# Side-chain requirements of a minibinder against SecB

SecB is a chaperone of Pseudomonadota that keeps newly made proteins unfolded for export. The site considered here consists mostly of β-strands, with adjoining loops and a little helix.

Target sequence: MSEQNNQPIFSLDKLYVKDVSLEVPNAPQIFLNREQPNIELNISFNTEKVEEGVYQTVLHAVVNAKIGEQQMFLIELDQAGIFQLKNIPADQMELIQNIECPNMIFPYLREAVTDLTTRAGFIPVILAPINFAYLYQQKQAQIQAQAQSTAPETIAIN

Starting binder, 85 residues: SSVVNTFGHQIEAQRRVLRRLMEDHITWIRQRAETDGDDEERARLRVEFIRETEELMVELEKSDDIEYMQRRNAALRHRTYRALQ

Predicted structure:
């Protein structure tokens, strides 16, 4: 039995921006407004199998900045990472895909948002850290509660 | 993706976000009336784009392909900006 054939592989092979939208729908007047914006971040992610042992994780970010009801900017951004995940037990695979993969991609999403806000002519926005392990635990708790109840539950995650 | 299908909660979170973006877009369209004056063509376009956005919102509630719905909404927003901005 070859140890090389049984060795777990977890590597990030490629990072890329899969899709990006930057909108400043109330330009140029919005730049005359000196009030503090409210910035709302919504992040989700998914993983898909590309081929045997090769997976893509995509972080989907929506950054919606408003002053009152007036939009300041809207960013929609898909940051993708392509991983080799081979010879990994199924229970470890779930943790890697739901915690480690999005965690490895997130700093690049943060940098892309900062670049876009700067390019749009605004003060740079730096995304706060996200605890993907905590998000995974919350999701598992929601699934367990839903299995014991017929009523749907909604959890807002930023 | 098999991971997305296993965790339907992610789809519903994405649906809520996209629904809010569509609502914000309708608000933006209505706000154009404050700058459009008495331009009847722009008034007609505002009504038309609101209807298109509302129709897309109905489709959103029936679709699990949220990425496709996001692309359609972004395309509609960009057409709207080109016409009204």
């Amino acid at each position: 039995m070859s140890e090389q054939n049984n060795q777990p592989i977890f590597s990030l092979d490629k990072l890329y921006v899969k899709d990006v939208s930057l909108e400043v729908p109330n330009a140029p007047q919005i730049f005359l407004n000196r009030e503090q914006p409210n910035i709302e971040l919504n992040i989700s992610f998914n993983t898909e199998k590309v081929e045997e042992g090769v997976y893509q994780t995509v972080l989907h970010a929506v950054v919606n900045a408003k002053i009152g009801e007036q939009q300041m900017f809207l960013i929609e951004l898909d940051q993708a990472g392509i991983f080799q995940l081979k010879n990994i037990p199924a229970d470890q695979m779930e943790l890697i895909q739901n915690i480690e993969c999005p965690n490895m991609i997130f700093p690049y999403l943060r940098e892309a948002v900062t670049d876009l806000t700067t390019r749009a002519g605004f003060i740079p926005v730096i995304l706060a850290p996200i605890n993907f392990a905590y998000l995974y635990q919350q999701k598992q708790a929601q699934i367990q509660a839903q299995a014991q109840s017929t009523a749907p539950e909604t959890i807002a995650i930023n | 993706s098999s991971v997305v299908n296993t965790f339907g909660h992610q789809i519903e979170a994405q649906r809520r976000v996209l629904r809010r973006l569509m609502e914000d877009h309708i608000t933006w369209i209505r706000q154009r009336a404050e700058t459009d004056g008495d331009d009847e063509e722009r008034a007609r376009l505002r009504v038309e784009f609101i209807r298109e956005t509302e129709e897309l919102m109905v489709e959103l509630e029936k679709s699990d392909d949220i990425e496709y719905m996001q692309r359609r909404n972004a395309a509609l927003r960009h057409r709207t900006y080109r016409a009204l901005q």

All structures and outcomes below are computed predictions rather than measurements, and real binding may differ. Each round modifies the baseline, meaning the best design so far, and is compared with it. Changes are always in the binder, and SecB residues are identified as the target's.

## Strand 1, its adjoining loop and helix 3

Round 1 introduces S2F in strand 1, where the serine has no consistent contact with the target. With S2F, the binder is predicted to hold the target far less firmly. No reliable bound arrangement emerges, so contacts cannot explain the loss, and the starting design remains the baseline.

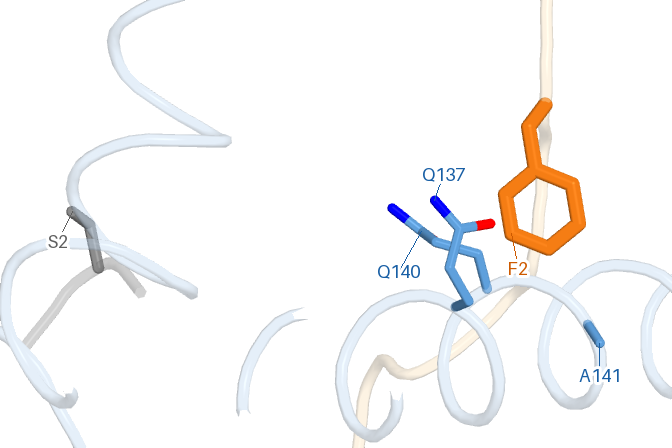
S2F superposed on the earlier pose near target Q137, Q140 and A141, with the old side chain gray, the new one orange and target residues blue. Throughout, dashed lines are the polar contacts of just the one model drawn; the description keeps to bonds found in a majority of the models.

Round 2 makes Y81E in helix 3, where the tyrosine hydrogen-bonds to target E23 and rests against target E23 and P25. The variant's affinity is estimated to be far lower than the baseline's. Its placement is uncertain, and the change is dropped. Glutamate probably costs the ring's packing while bringing a negative charge close to target E23.

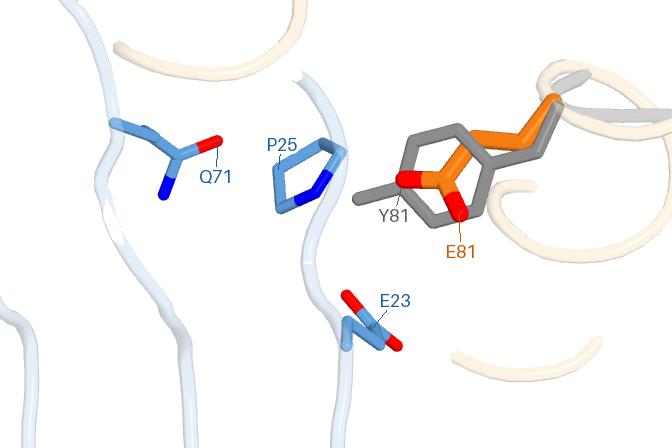
Y81E superposed on the earlier pose, with target E23, P25 and Q71.

Round 3 makes Q10D in the loop after strand 1, where the glutamine only grazes target S44, F45 and K139. The Q10D form is predicted to perform far better and becomes the baseline. D10 merely brushes target K139, but the binder shifts: N5 and F7 gain backbone hydrogen bonds to target L41 and I43, H9 settles against target N46, and Q14 loses its hydrogen bond to target S44. The benefit seems to come from the new strand pairing, although the aspartate's own contacts do not explain the shift.

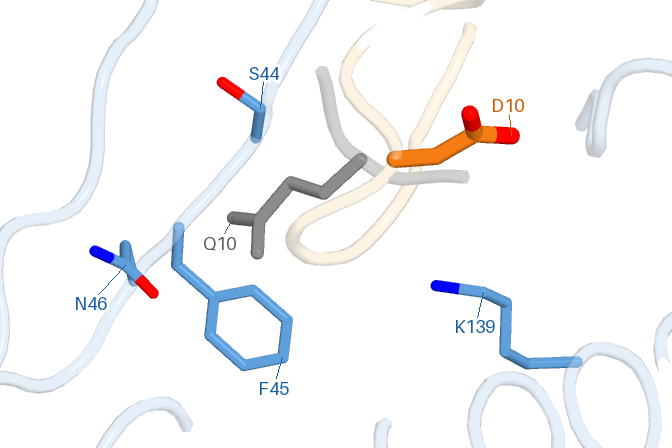
Q10D with target S44, F45, N46 and K139.

Round 4 applies S2F to this baseline, in which the serine lightly touches target I39. Modelled affinity rises, and the change is carried forward. F2 packs against target I39 and V125, and S1 gains a backbone hydrogen bond to target P37, while R20 stops packing against target E40. The contrast with round 1 suggests that the ring helps only once the strand is positioned beside this hydrophobic patch.

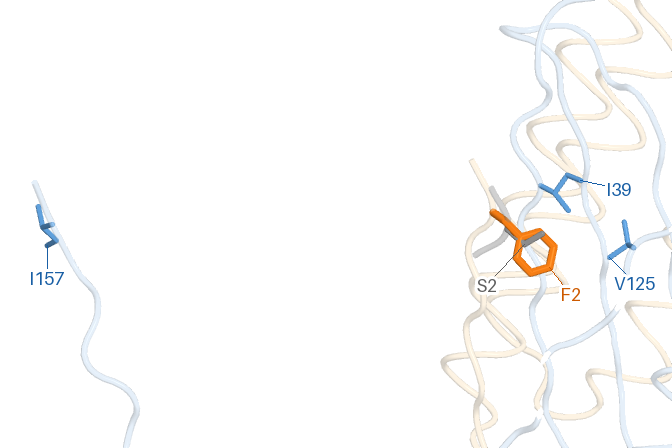
S2F with target I39, V125 and I157.

## The helical face and the middle of strand 1

Round 5 makes R77H in helix 3, replacing an arginine that forms salt bridges with target E23 and E76 and lies against target L74. The computed outcome is strongly negative for binding, and R77 stays. The variant cannot be placed with confidence. Histidine is shorter and mostly uncharged, so it is unlikely to bridge the two carboxylates.

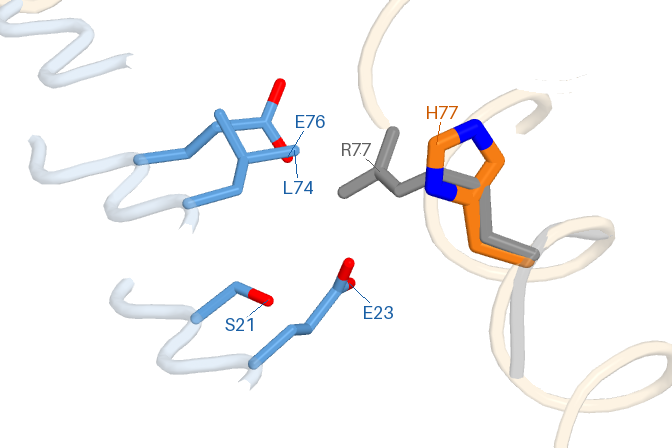
R77H superposed on the earlier pose, with target S21, E23, L74 and E76.

Round 6 combines L21F+Y81S. L21, in helix 1, sits against target V62, N64 and L74, while Y81 engages target E23 and P25. Judged against the baseline, the variant's predicted hold is far looser. No dependable complex results, and neither change is kept. Phenylalanine may crowd the leucine's site, and serine gives up the tyrosine ring, but the effects cannot be separated.

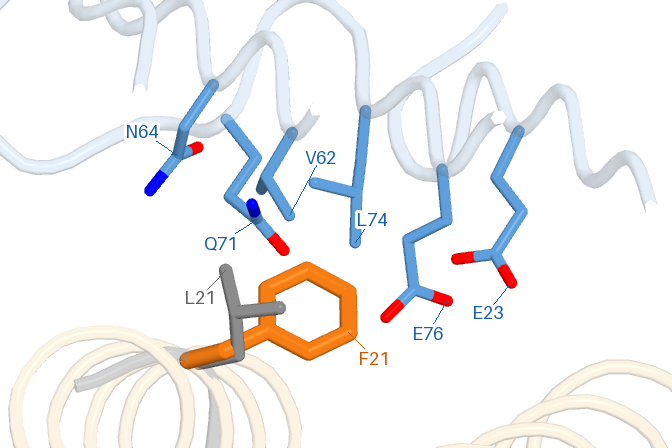
L21F superposed on the earlier pose, with target residues including V62, N64 and L74.

Round 7 makes V4F in strand 1, where the valine contacts target L41. With V4F, the binder is expected to hold the target about as firmly, so the baseline stands. The ring keeps that contact and also reaches target A128. The position appears to have room for extra bulk without rewarding it.

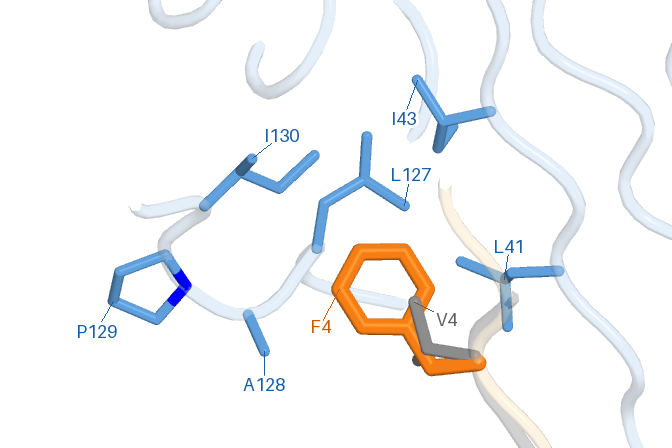
V4F with target L41, I43 and L127 through I130.

Round 8 makes R77T, again replacing the arginine that pairs with target E23 and E76. Affinity is estimated to be far below the baseline's, and the change is discarded. The binding mode is unresolved. Like histidine, threonine lacks arginine's reach and steady positive charge, which this acidic patch appears to need.

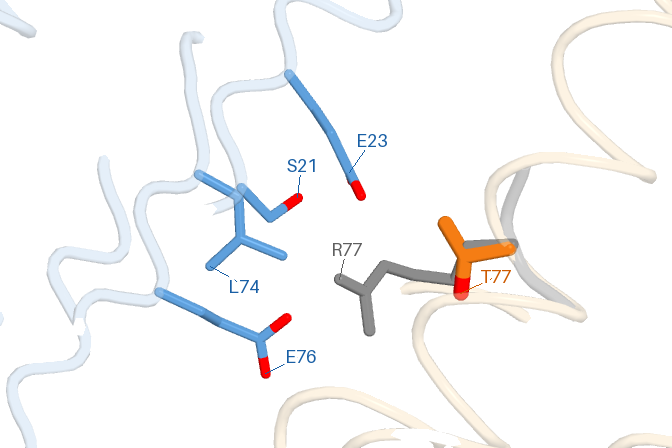
R77T superposed on the earlier pose, with target S21, E23, L74 and E76.

Round 9 combines A74Y+H78F in helix 3. A74 makes only glancing contact with target E76, whereas H78 packs against and hydrogen-bonds to target E23. This form is predicted to perform far worse than the baseline and is set aside, with no well-defined position on SecB. Phenylalanine cannot supply the histidine's hydrogen bond, and tyrosine may be too bulky at position 74; either or both could be responsible.

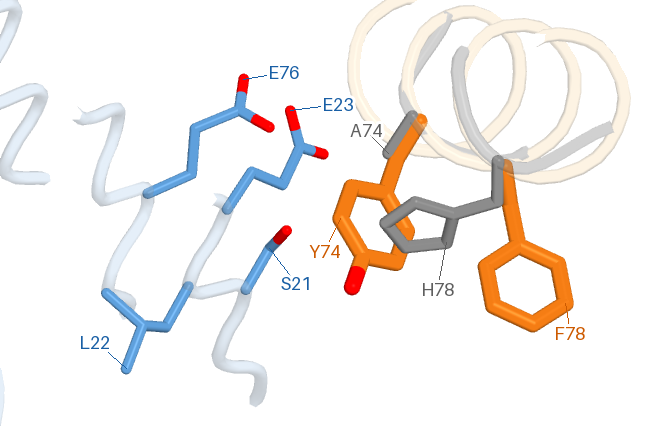
A74Y+H78F superposed on the earlier pose, with target S21, L22, E23 and E76.

Round 10 makes Q14M in helix 1, where the glutamine lies against target S44 and, in this baseline, again hydrogen-bonds to it. Modelled affinity falls sharply, and Q14 is retained. No trustworthy pose is obtained. Methionine is similar in length but has no amide, which suggests that polarity matters here.

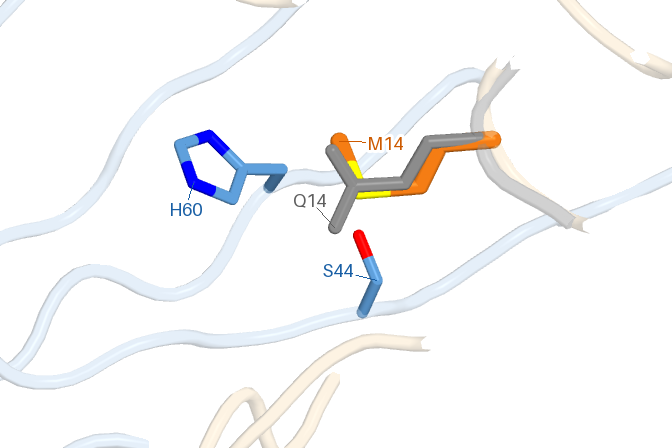
Q14M superposed on the earlier pose, with target S44 and H60.

## The paired strand and peripheral contacts

Round 11 combines N5L+E67L. N5 hydrogen-bonds to target E40 and N42 and pairs through its backbone with target L41 and I43. E67, in helix 3, forms a salt bridge with target K18 but lies near the like charge of target D78. The computed outcome is negative for binding, and the baseline is unchanged. L5 packs against target L41 and L67 against target H60. Backbone pairing with target I39, L41 and I43 passes to F2, V4 and T6, and S1 loses hydrogen bonds to target P37, N38 and I39. This apparent slip in register, the lost polar contacts, or both may account for the decline.

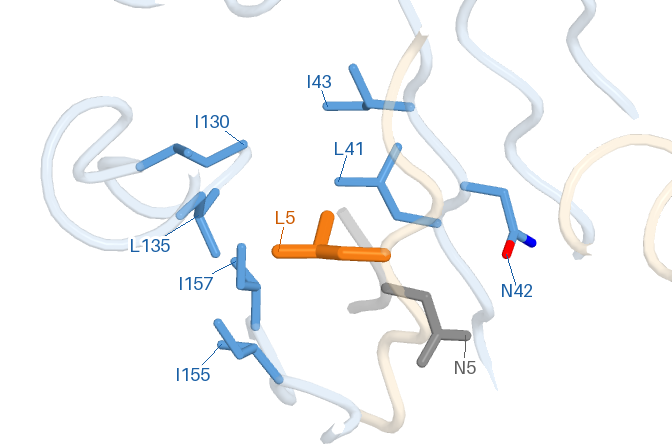
N5L with target residues including L41, N42 and I43.

Round 12 combines T6V+A74K. T6, in strand 1, sits among target I43, I130 and L135, and A74 just reaches target E76. The variant's predicted hold is firmer, and both changes enter the baseline. V6 keeps the same neighbours, while K74 forms a salt bridge with target D19 and rests against target S21. V4 gains a backbone hydrogen bond to target I157, and E67 is no longer close to target D78, although F7 and Q70 lose packing against target N42 and E76, respectively. Valine plausibly suits the nonpolar cluster and lysine the acidic surface, but neither change is tested alone.

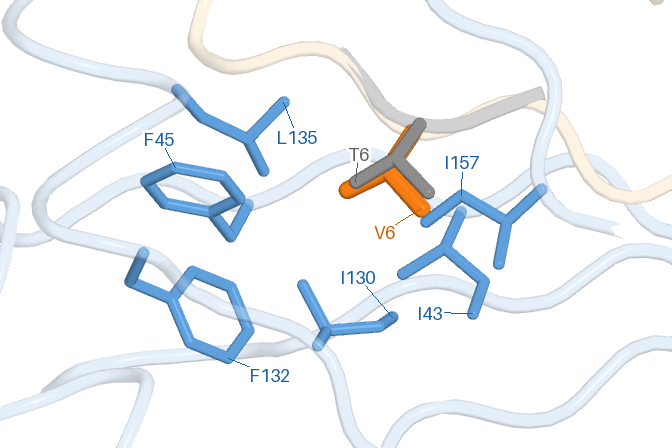
T6V with target residues including I43, I130 and L135.

Round 13 combines F7I+L21I. F7, in strand 1, pairs with the backbone of target I43 and F45 and packs against target I43 and S44; L21 contacts target V62 and L74. With both changes, the binder is expected to hold the target about as firmly, and neither is adopted. I21 keeps the leucine's partners. I7 retains the bond to target I43 and the packing against target S44, while G8 gains backbone bonds to target I43 and F45. V4 and H9 lose their backbone bonds, so gains and losses may roughly cancel.

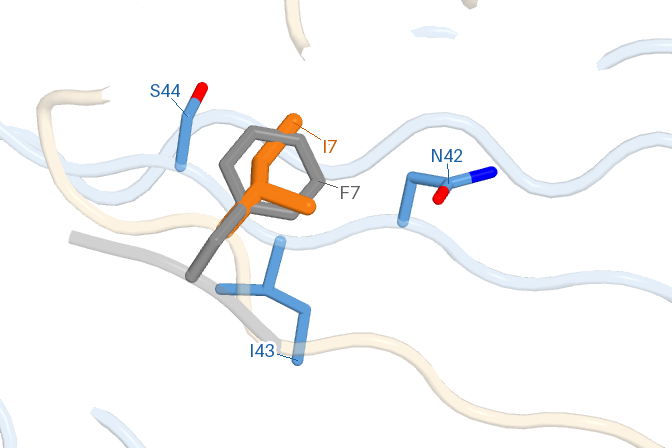
F7I with target N42, I43 and S44.

Round 14 combines V4I+H9I. V4 touches target L41 and I157 and bonds to the latter's backbone. H9, in the loop, pairs with the backbone of target F45 and lies against target N46. Affinity is estimated to be lower than that of the baseline, which stays. I4 keeps only target L41 and I9 only target N46, while G8 replaces F7 and H9 in bonding to target F45. Losing target I157 may contribute, but neither change is isolated.

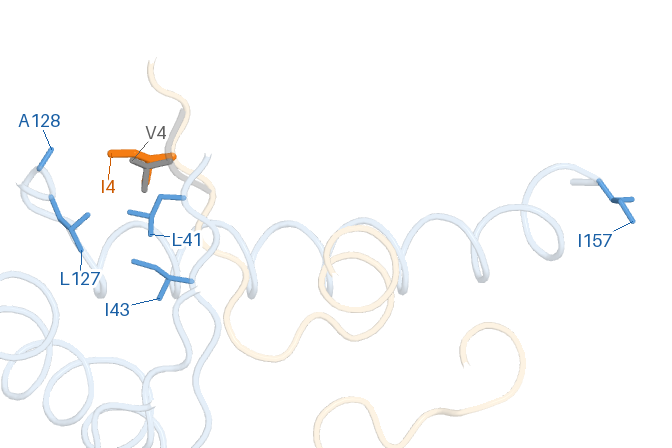
V4I with target L41, I43, L127, A128 and I157.

Round 15 combines V4R+R32M. V4 contacts target L41 and I157 as before, and R32, in helix 1, hydrogen-bonds to target N26. This form is predicted to perform worse than the baseline and is not kept. R4 still meets target L41 and hydrogen-bonds to the backbone of target A128, but loses target I157. M32 has no lasting contact, and N5 loses its bond to target E40. The new interactions probably fail to offset these losses.

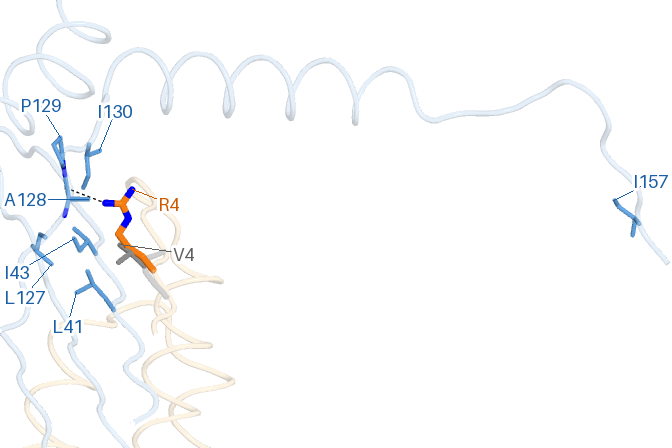
V4R with target residues including L41, A128 and I157.

## The interface as a whole

The best design is the round 12 variant, S2F+T6V+Q10D+A74K relative to the start. It is predicted to bind far better than the starting design, and its interface is modelled with confidence.

Final sequence: SFVVNVFGHDIEAQRRVLRRLMEDHITWIRQRAETDGDDEERARLRVEFIRETEELMVELEKSDDIEYMQRRNKALRHRTYRALQ

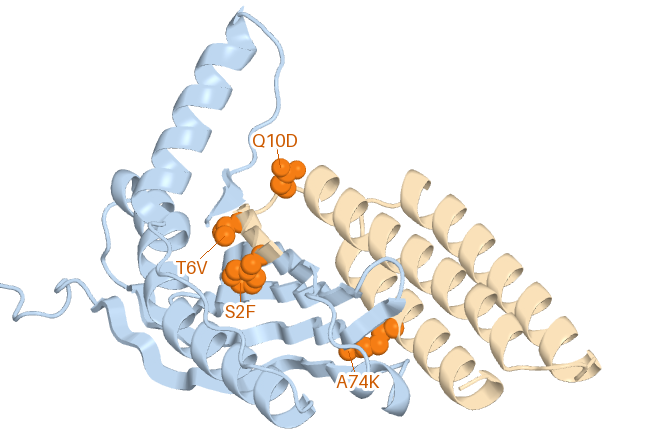
The whole final complex, with SecB pale blue, the binder pale orange and side chains that differ from the start as orange spheres.

The predictions favour a binder whose first strand and adjoining loop pair with the target backbone from P37 to F45. Aspartate at binder position 10 appears to promote that arrangement. Once it is in place, phenylalanine at position 2 suits target I39 and V125. The preferred strand also has asparagine at position 5 for target E40 and N42, and valine at position 6 facing target I43, I130 and L135. No variant with a larger residue at position 4 improves on valine.

On the helices, the predictions favour positive charge and hydrogen-bond donors opposite SecB's acidic residues: R77 for target E23 and E76, H78 and aromatic Y81 for target E23, and K74 for target D19. They also favour polar Q14 beside target S44 and an aliphatic residue at position 21 against target V62 and L74.

The clearest things to avoid are short, neutral replacements for R77, an acid at position 81 and methionine at position 14. Paired changes argue more tentatively against aromatic bulk at positions 21 and 74, and against nonpolar replacements for N5, H9, R32, E67 and H78.